Designing an antibody against bacterial DNA polymerase subunit beta

The target is DNA polymerase subunit beta from bacteria, possibly just one domain of it: MTCAENTAIIKSENMEGGRNMCTADAGLIAREVYSECSKVFPGRIRDAYLYGSYARGDFDSESDIDILLTVDADSTEISRRRYDLAEITSSLSLKNDITVSVTAKPLSQFRQYSEVLPFYKNVLREGINYAV

The starting antibody Fv, numbered sequentially along its heavy (H:) and light (L:) chains, is: VH: EVQLVESGGGLVQPGGSLRLSCAASGFTFSNYDMTWVRQAPGKGLEWVSYISNLGILKYYADSVKGRFTISRDNSKNTLYLQMNSLRAEDTAVYYCARDNLIRTLRIIDVWGQGTLVTVSS VL: DIQMTQSPSSLSASVGDRVTITCQASQDIYTLVNWYQQKPGKAPKLLIYDASTLQTGVPSRFSGSGSGTDFTFTISSLQPEDIATYYCQQSYDPLLTFGQGTKVEIK

Backbone model:
């Protein structure tokens, strides 16, 4: 998928002067996050949402790539692996020369509060799911 | 055809060091995670270490943590295991194996034929 | 670490017999168990992954089932070439562990 294939990303065509990313490129990073993090939670990552400015198409050269993972695990298990997730995000951020921010949450919590918590509602409304 | 060929095994004294190599062919090495599994004579399989395809994640069994270091060189299609402070209980056949991620599931789908490490006075 | 307790440690059966091997995980691991066959003097070979999915090229007499903590591996009709040691292995945790193995022999 390229920037030319995504008309919503065209609003970022003022990318002259240091911007190297578009929504399609952020999607490739989201897929890479999904794949790498599945090595930490085999068979248990249910969703990998790209959200925030890259999902909306209103990003700039300072914007983070924001990814929410929903994991079939409780908060304690996810916390136990937080340094592995940090290592992945740090490495992918360095590789792509952009800040990649990954948040992992229990799937049960996401489903329970998706119509209540503003953060989860926004992810559902604007997010692009790359867990396919 | 997909092949994994281990080398570098041999006889070494306790406290010594040894470096195992595994040459991969027949697949795009940099797309796959890799694992070392060992088997002491007459015993079962013991997972030793894992490295992800890009080298970002590395895991070790408690029995070898701090003494063994897994690494890979994707430009040479080679997996390595540096083994330091070797002990008699490290005596085993060491298998190089491909740790494949299929739809987020980890499986060890290709194995080498192993290289024998003997740690003895 | 997740312990995988395999039973029995060995068994002897006749050609054509149904053989059942069990594996118990120390915690719920969903279906994240694989089964391997190791013939004498050879490297292990993957037979079944994700509890019940047969690897390509594996004869249909091999099967697996279970979820949670209790898993079963079955050879529906034992053949002479099935003499081997069979291992379960959890893939739920990144620190993989194997069961201790079950040696299957022909009477």
């Amino acid at each position: 998928m390229t920037c030319a294939e995504n008309t919503a990303i065209i609003k970022s065509e003022n990318m002259e002067g240091g911007r190297n990313m578009c929504t399609a490129d952020a999607g490739l990073i989201a897929r890479e996050v999904y794949s790498e993090c599945s090595k930490v939670f085999p068979g248990r990552i249910r969703d990998a949402y790209l959200y925030g400015s890259y999902a909306r198409g209103d990003f700039d050269s300072e914007s983070d790539i924001d990814i929410l993972l929903t994991v079939d695990a409780d908060s304690t298990e996810i916390s136990r692996r937080r340094y592995d997730l940090a290592e992945i995000t740090s490495s992918l951020s360095l590789k792509n020369d952009i800040t990649v921010s990954v948040t992992a949450k229990p799937l049960s919590q996401f489903r329970q509060y998706s119509e209540v918590l503003p953060f989860y509602k926004n992810v559902l409304r604007e997010g692009i799911n790359y867990a396919v | 055809e997909v092949q994994l060929v281990e080398s570098g095994g041999g006889l070494v004294q306790p406290g010594g060091s040894l470096r195992l190599s595994c040459a991969a062919s027949g697949f795009t090495f940099s797309n796959y995670d890799m694992t070392w599994v060992r088997q002491a004579p007459g015993k079962g399989l013991e997972w030793v270490s894992y490295i992800s395809n890009l080298g970002i994640l590395k895991y070790y069994a408690d029995s070898v943590k701090g003494r063994f270091t897994i690494s890979r060189d994707n430009s040479k299609n080679t997996l390595y295991l540096q083994m330091n402070s070797l002990r008699a209980e490290d005596t085993a056949v060491y298998y190089c194996a491909r740790d494949n991620l299929i739809r987020t599931l980890r499986i060890i789908d290709v194995w080498g034929q192993g290289t024998l490490v003997t740690v003895s006075s | 670490d997740i312990q995988m307790t395999q039973s029995p440690s060995s068994l002897s059966a006749s050609v054509g017999d149904r053989v059942t091997i069990t594996c118990q995980a120390s915690q719920d691991i969903y279906t994240l168990v694989n089964w391997y066959q190791q013939k004498p003097g050879k490297a292990p070979k993957l037979l079944i992954y994700d509890a019940s999915t047969l690897q390509t090229g594996v004869p249909s007499r091999f099967s697996g089932s279970g979820s949670g903590t209790d898993f079963t591996f079955t050879i529906s009709s034992l053949q002479p070439e099935d003499i081997a040691t069979y291992y379960c292995q959890q893939s739920y945790d990144p620190l993989l562990t194997f069961g201790q193995g079950t040696k299957v022999e022909i009477k």

All the structures and effects described here are computational predictions, assessed at the binding interface rather than measured.

What happens if we mutate H: tyrosine 59 to isoleucine? In the template, our best design so far, this CDR-H2 tyrosine lies against the target's Asp84 and hydrogen bonds to it. The mutation is predicted to destabilize the complex severely. The variant cannot be placed reliably on the target, so its contacts are unknown, but isoleucine has neither the reach nor the hydroxyl for that bond.

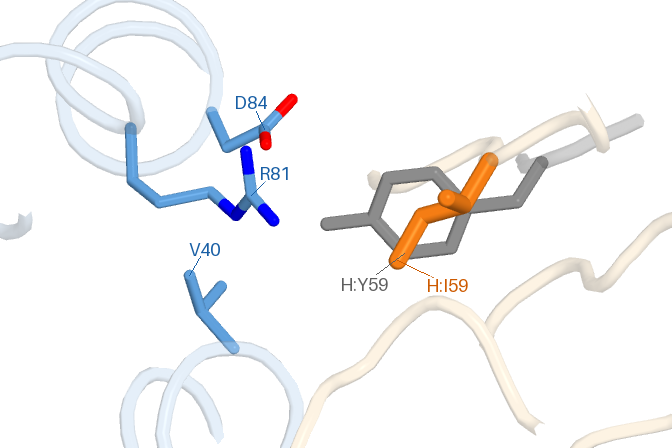
H: tyrosine 59 to isoleucine near target Val40, Arg81 and Asp84, with the old side chain gray, the new one orange and target residues blue, as in the other close-ups. Each close-up shows one of several predicted models, with close polar atoms joined by dashes; the discussion ignores those that don't recur across predictions.

How does L: tyrosine 92 to aspartate fare? This CDR-L3 residue rests on the target's Arg44 and hydrogen bonds to both Arg44 and Glu77. Computed binding drops sharply, and no dependable binding mode emerges. Aspartate could in principle pair with the arginine, but it gives up the ring and may be repelled by Glu77.

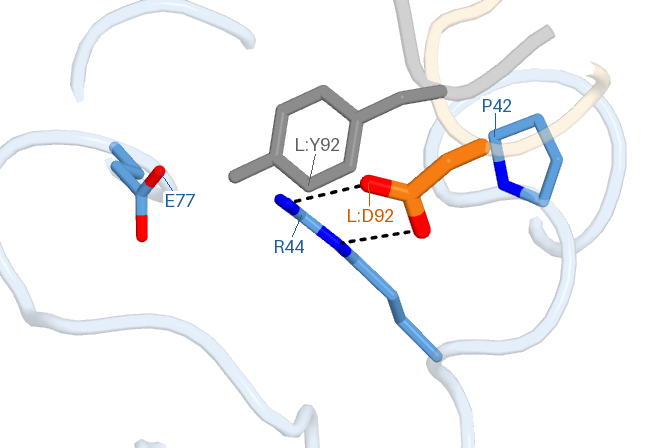
L: tyrosine 92 to aspartate, with target Pro42, Arg44 and Glu77.

And L: tyrosine 92 to leucine, an uncharged replacement for the ring that meets Arg44 and Glu77? Computed binding goes down. Leucine still lies against Arg44 but makes no hydrogen bonds. Elsewhere, H:Arg106 leaves the target's Pro42 and L:Leu32 leaves Arg44, while H:Leu57 gains the target's Val40. Hydrophobic bulk seems to do only part of the tyrosine's job.

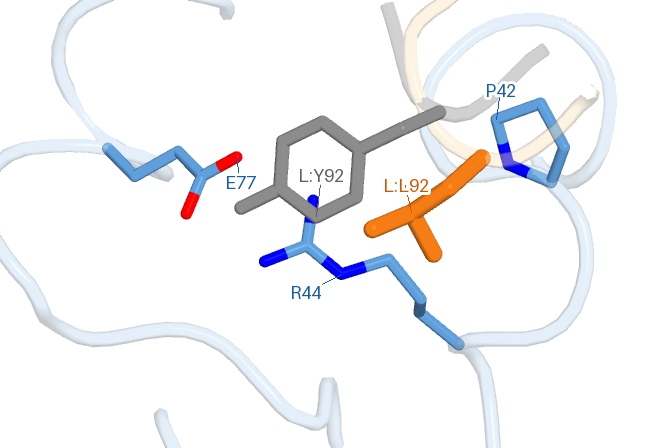
L: tyrosine 92 to leucine, with target Pro42, Arg44 and Glu77.

What does L: tyrosine 92 to glutamate do at the same site between Arg44 and Glu77? It is predicted to destabilize the complex greatly, leaving the antibody's position uncertain. Both acids do worse than leucine, which suggests that a negative charge is unwelcome here whatever its reach. The template keeps its tyrosine.

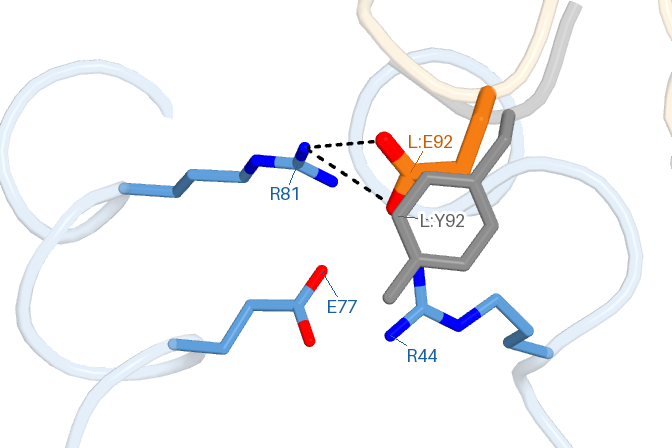
L: tyrosine 92 to glutamate, with target Arg44, Glu77 and Arg81.

What follows from mutating H: leucine 101 to serine? This CDR-H3 leucine sits against the target's Lys39. Computed binding is essentially unchanged. The smaller serine only grazes Lys39, so the leucine's contact probably contributes little. With no gain, the template stays as it is.

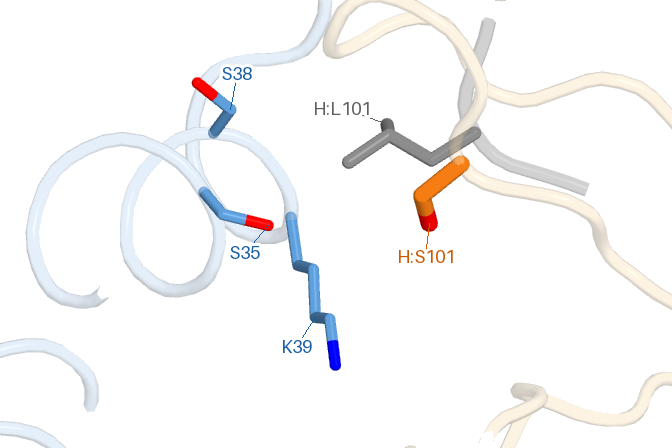
H: leucine 101 to serine, with target Ser35, Ser38 and Lys39.

How does the complex respond to H: isoleucine 56 to glutamine? The isoleucine, in CDR-H2, nestles against Glu87, Ile88 and Ser91 on a target helix. Computed binding falls steeply, and the prediction settles on no trustworthy arrangement. A flexible, polar side chain is probably a poor substitute for a compact hydrophobic one beside Ile88.

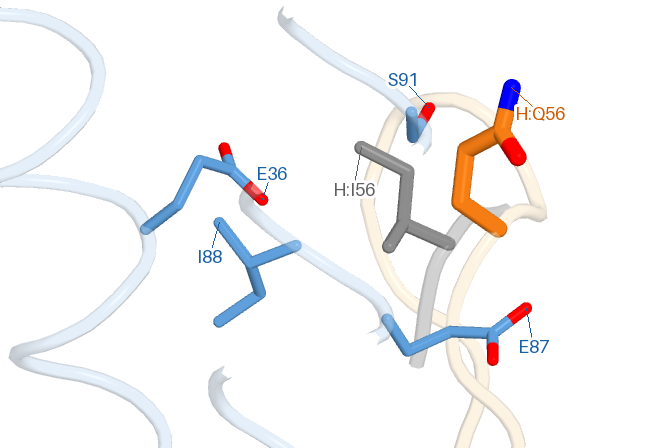
H: isoleucine 56 to glutamine, laid onto the template's pose, with target Glu36, Glu87, Ile88 and Ser91.

What about H: asparagine 53 to isoleucine? This CDR-H2 asparagine hydrogen bonds to the target's Lys39. The mutation is predicted to destabilize the complex. Isoleucine merely brushes Lys39 and the target's Glu36, and H:Ile56 loses touch with Ser91. The likely cost is the hydrogen bond, which a hydrocarbon side chain cannot accept.

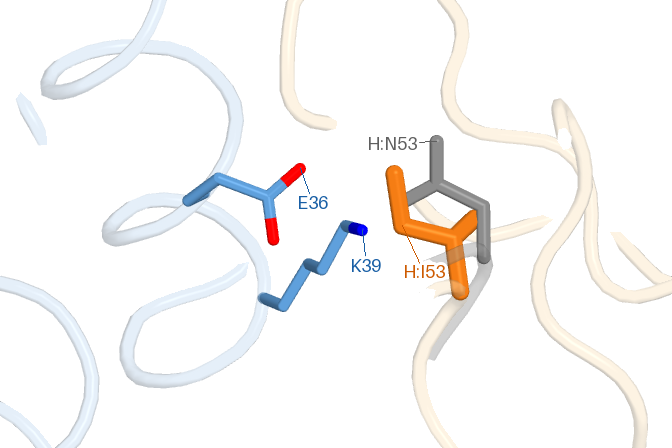
H: asparagine 53 to isoleucine, with target Glu36 and Lys39.

What if that partner of Lys39 takes a charge, with H: asparagine 53 to lysine? Computed binding goes down here too. The lysine forms a salt bridge with Glu36, but the bond to Lys39 is gone, H:Ile56 and H:Leu57 both lose Ile88, and H:Leu101 loses Lys39. The new ion pair apparently cannot repay those losses, and the asparagine stays.

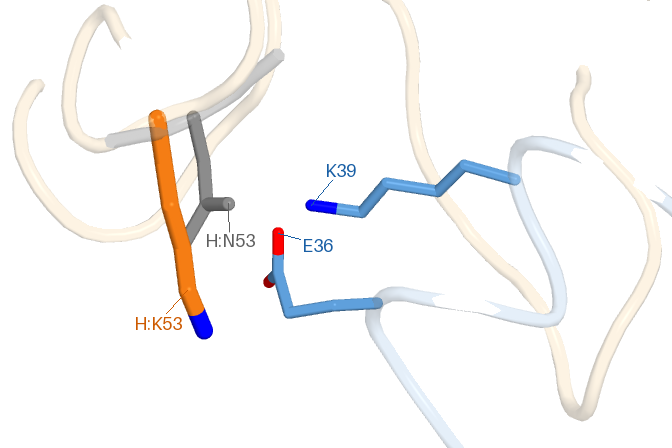
H: asparagine 53 to lysine, with target Glu36 and Lys39.

Where does H: tyrosine 59 to lysine lead? The tyrosine both touches and hydrogen bonds to Asp84. Predicted binding is far weaker, with no reliable placement of the antibody. Although lysine complements the aspartate's charge, it fails as isoleucine does, suggesting that this site needs the ring and hydroxyl together.

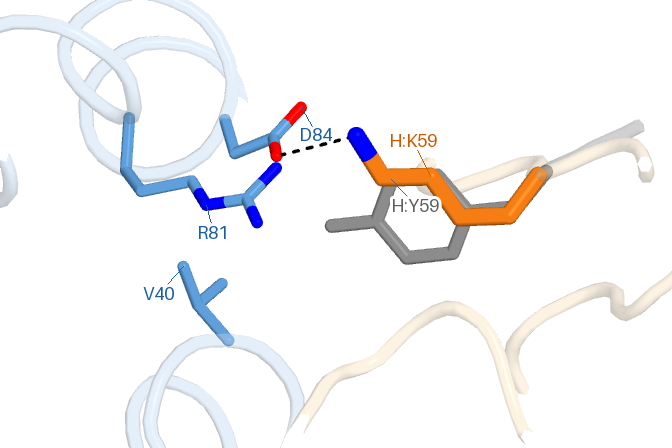
H: tyrosine 59 to lysine, with target Val40, Arg81 and Asp84.

What is the effect of H: threonine 104 to glutamine? This CDR-H3 residue contacts the target's Tyr34 and Ser38, and its backbone hydrogen bonds to that of the target's Gly43. Computed binding holds about level. Glutamine keeps those contacts, lies against Gly43 and the target's Ile45, and adds hydrogen bonds to Tyr34, Ser38 and the Ile45 backbone. H:Leu57 gains Val40, but H:Arg106 loses Pro42 and L:Leu32 loses Arg44. Gains and losses may cancel, and the mutation is not kept.

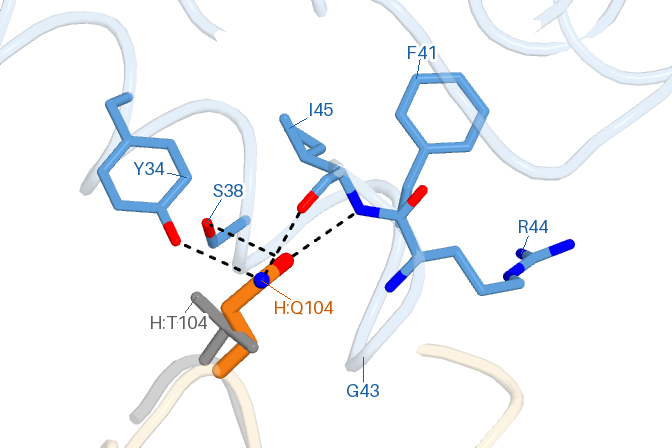
H: threonine 104 to glutamine, with target Tyr34, Ser38, Gly43 and Ile45.

What comes of L: leucine 96 to tyrosine? This CDR-L3 leucine has no lasting contact with the target. The mutation is predicted to stabilize the complex, and the variant becomes the template. The tyrosine makes no lasting contact either, but H:Arg106 now lies against Lys39 and hydrogen bonds to its backbone. The effect is probably indirect, with the larger ring perhaps helping to position CDR-H3.

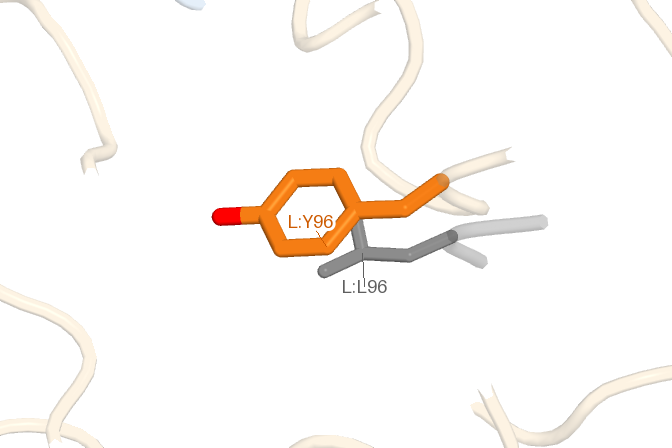
L: leucine 96 to tyrosine, with no target residue close enough to be drawn.

On this template, how does H: aspartate 33 to glutamate perform? The aspartate, in CDR-H1, sits against Lys39 and forms a salt bridge with it. Computed binding goes down a long way. Glutamate keeps both interactions, yet H:Arg106 loses its bond to the Lys39 backbone, and H:Leu101 loses Lys39 and the target's Ser35. The extra methylene may shift the lysine or the loops around it, so matching the charge seems insufficient.

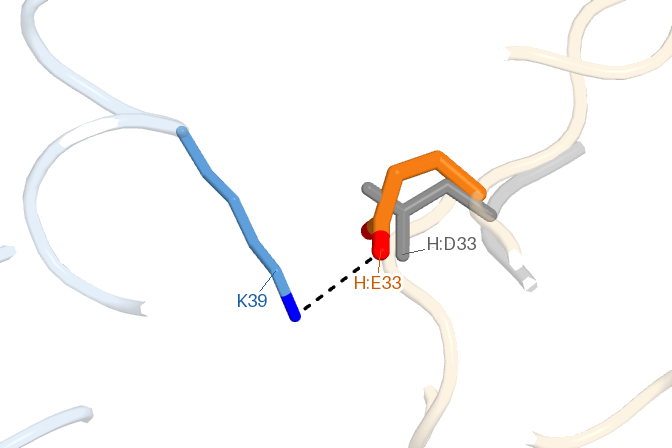
H: aspartate 33 to glutamate, with target Lys39.

What happens with L: tyrosine 30 to arginine? In the current template, this CDR-L1 tyrosine touches and hydrogen bonds to Asp72, in a target loop. Computed binding goes up. Arginine forms a salt bridge with Asp72, and its positive charge plausibly suits the carboxylate better than a neutral hydroxyl does. This variant, which also carries L:Tyr96, is the new template.

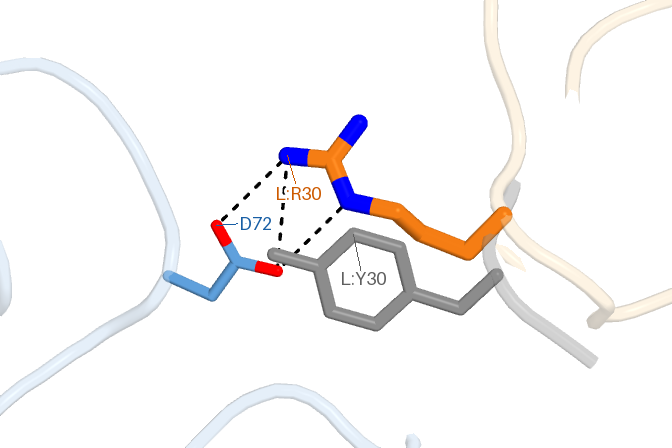
L: tyrosine 30 to arginine, with target Asp72.

How does H: leucine 57 to phenylalanine turn out? In the template, this CDR-H2 leucine fits against Val40, Asp84 and Ile88. A large destabilization of the complex is predicted. Phenylalanine keeps Val40 and Ile88 but trades Asp84 for Lys39, and neighboring H:Ile56 loses Ile88. The ring is probably too bulky for this hydrophobic patch, so the leucine stays.

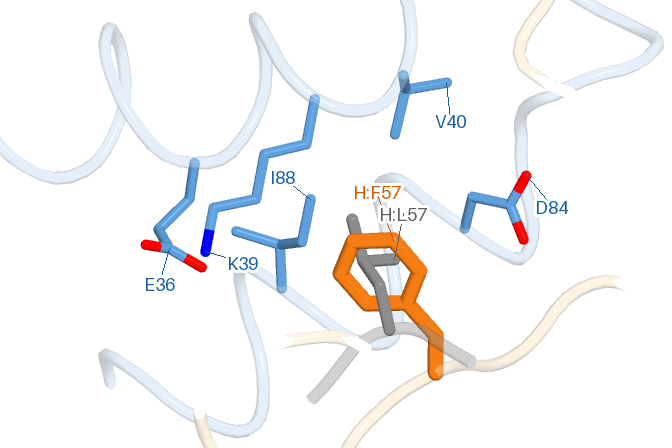
H: leucine 57 to phenylalanine, with target Lys39, Val40, Asp84 and Ile88.

What does H: threonine 104 to asparagine do? The threonine still meets Tyr34 and Ser38 and bonds to Gly43 through its backbone. Predicted stability hardly moves, and the template is retained. Asparagine preserves these contacts and adds a hydrogen bond to Tyr34. As with glutamine, extra bonding brings no clear gain, perhaps because it only replaces bonds to water, while the backbone link is common to all three residues.

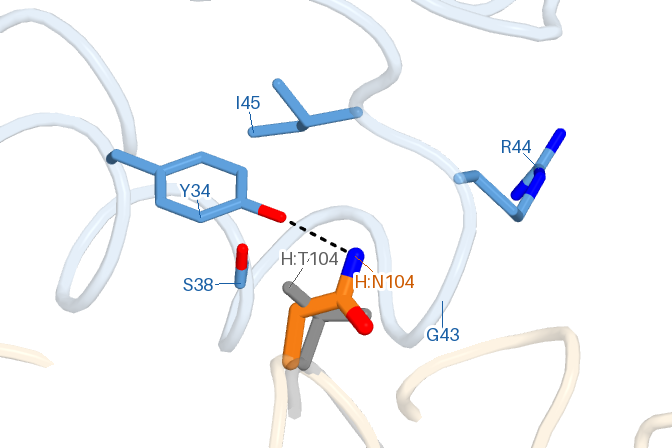
H: threonine 104 to asparagine, with target Tyr34, Ser38 and Gly43.

The best design overall combines L: leucine 96 to tyrosine with L: tyrosine 30 to arginine. Its computed binding is far better than that of the starting antibody, and its interface is predicted with confidence. Its sequence is: VH: EVQLVESGGGLVQPGGSLRLSCAASGFTFSNYDMTWVRQAPGKGLEWVSYISNLGILKYYADSVKGRFTISRDNSKNTLYLQMNSLRAEDTAVYYCARDNLIRTLRIIDVWGQGTLVTVSS VL: DIQMTQSPSSLSASVGDRVTITCQASQDIRTLVNWYQQKPGKAPKLLIYDASTLQTGVPSRFSGSGSGTDFTFTISSLQPEDIATYYCQQSYDPLYTFGQGTKVEIK

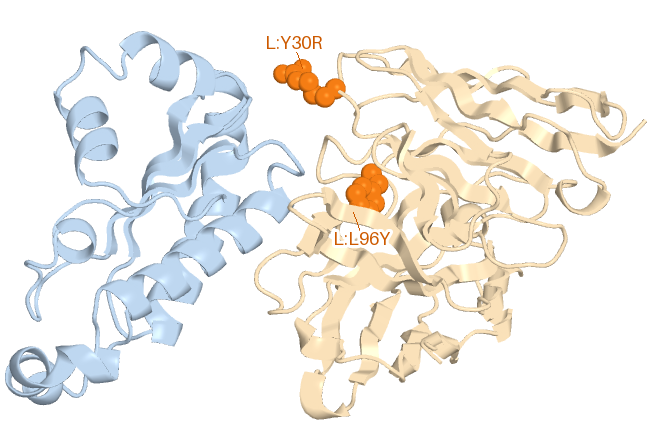
The final complex, with the target pale blue, the antibody pale orange and the side chains that differ from the start shown as orange spheres.

What, then, does this target want from a binder? The predictions favor surrounding its Lys39 with a short acid at H:33, a hydrogen-bond acceptor such as asparagine at H:53, and H:Arg106 reaching the lysine's backbone, apparently helped by tyrosine at L:96. Along the target helix from Asp84 to Ser91, they favor branched aliphatic side chains at H:56 and H:57 and tyrosine at H:59. The target's Arg44 is best served by tyrosine at L:92, and its Asp72 by arginine at L:30. L:Asp93 and L:Pro94 meet the target's Arg81, though neither is varied here. H:101 tolerates serine, and H:104 accepts either amide with its backbone bond to Gly43 intact.

The predictions argue against an acid or leucine at L:92, isoleucine or lysine at H:53 and H:59, a polar glutamine at H:56, and extra length or bulk at H:33 and H:57. A new salt bridge or hydrogen bond need not raise computed binding, especially when nearby contacts are lost in making it.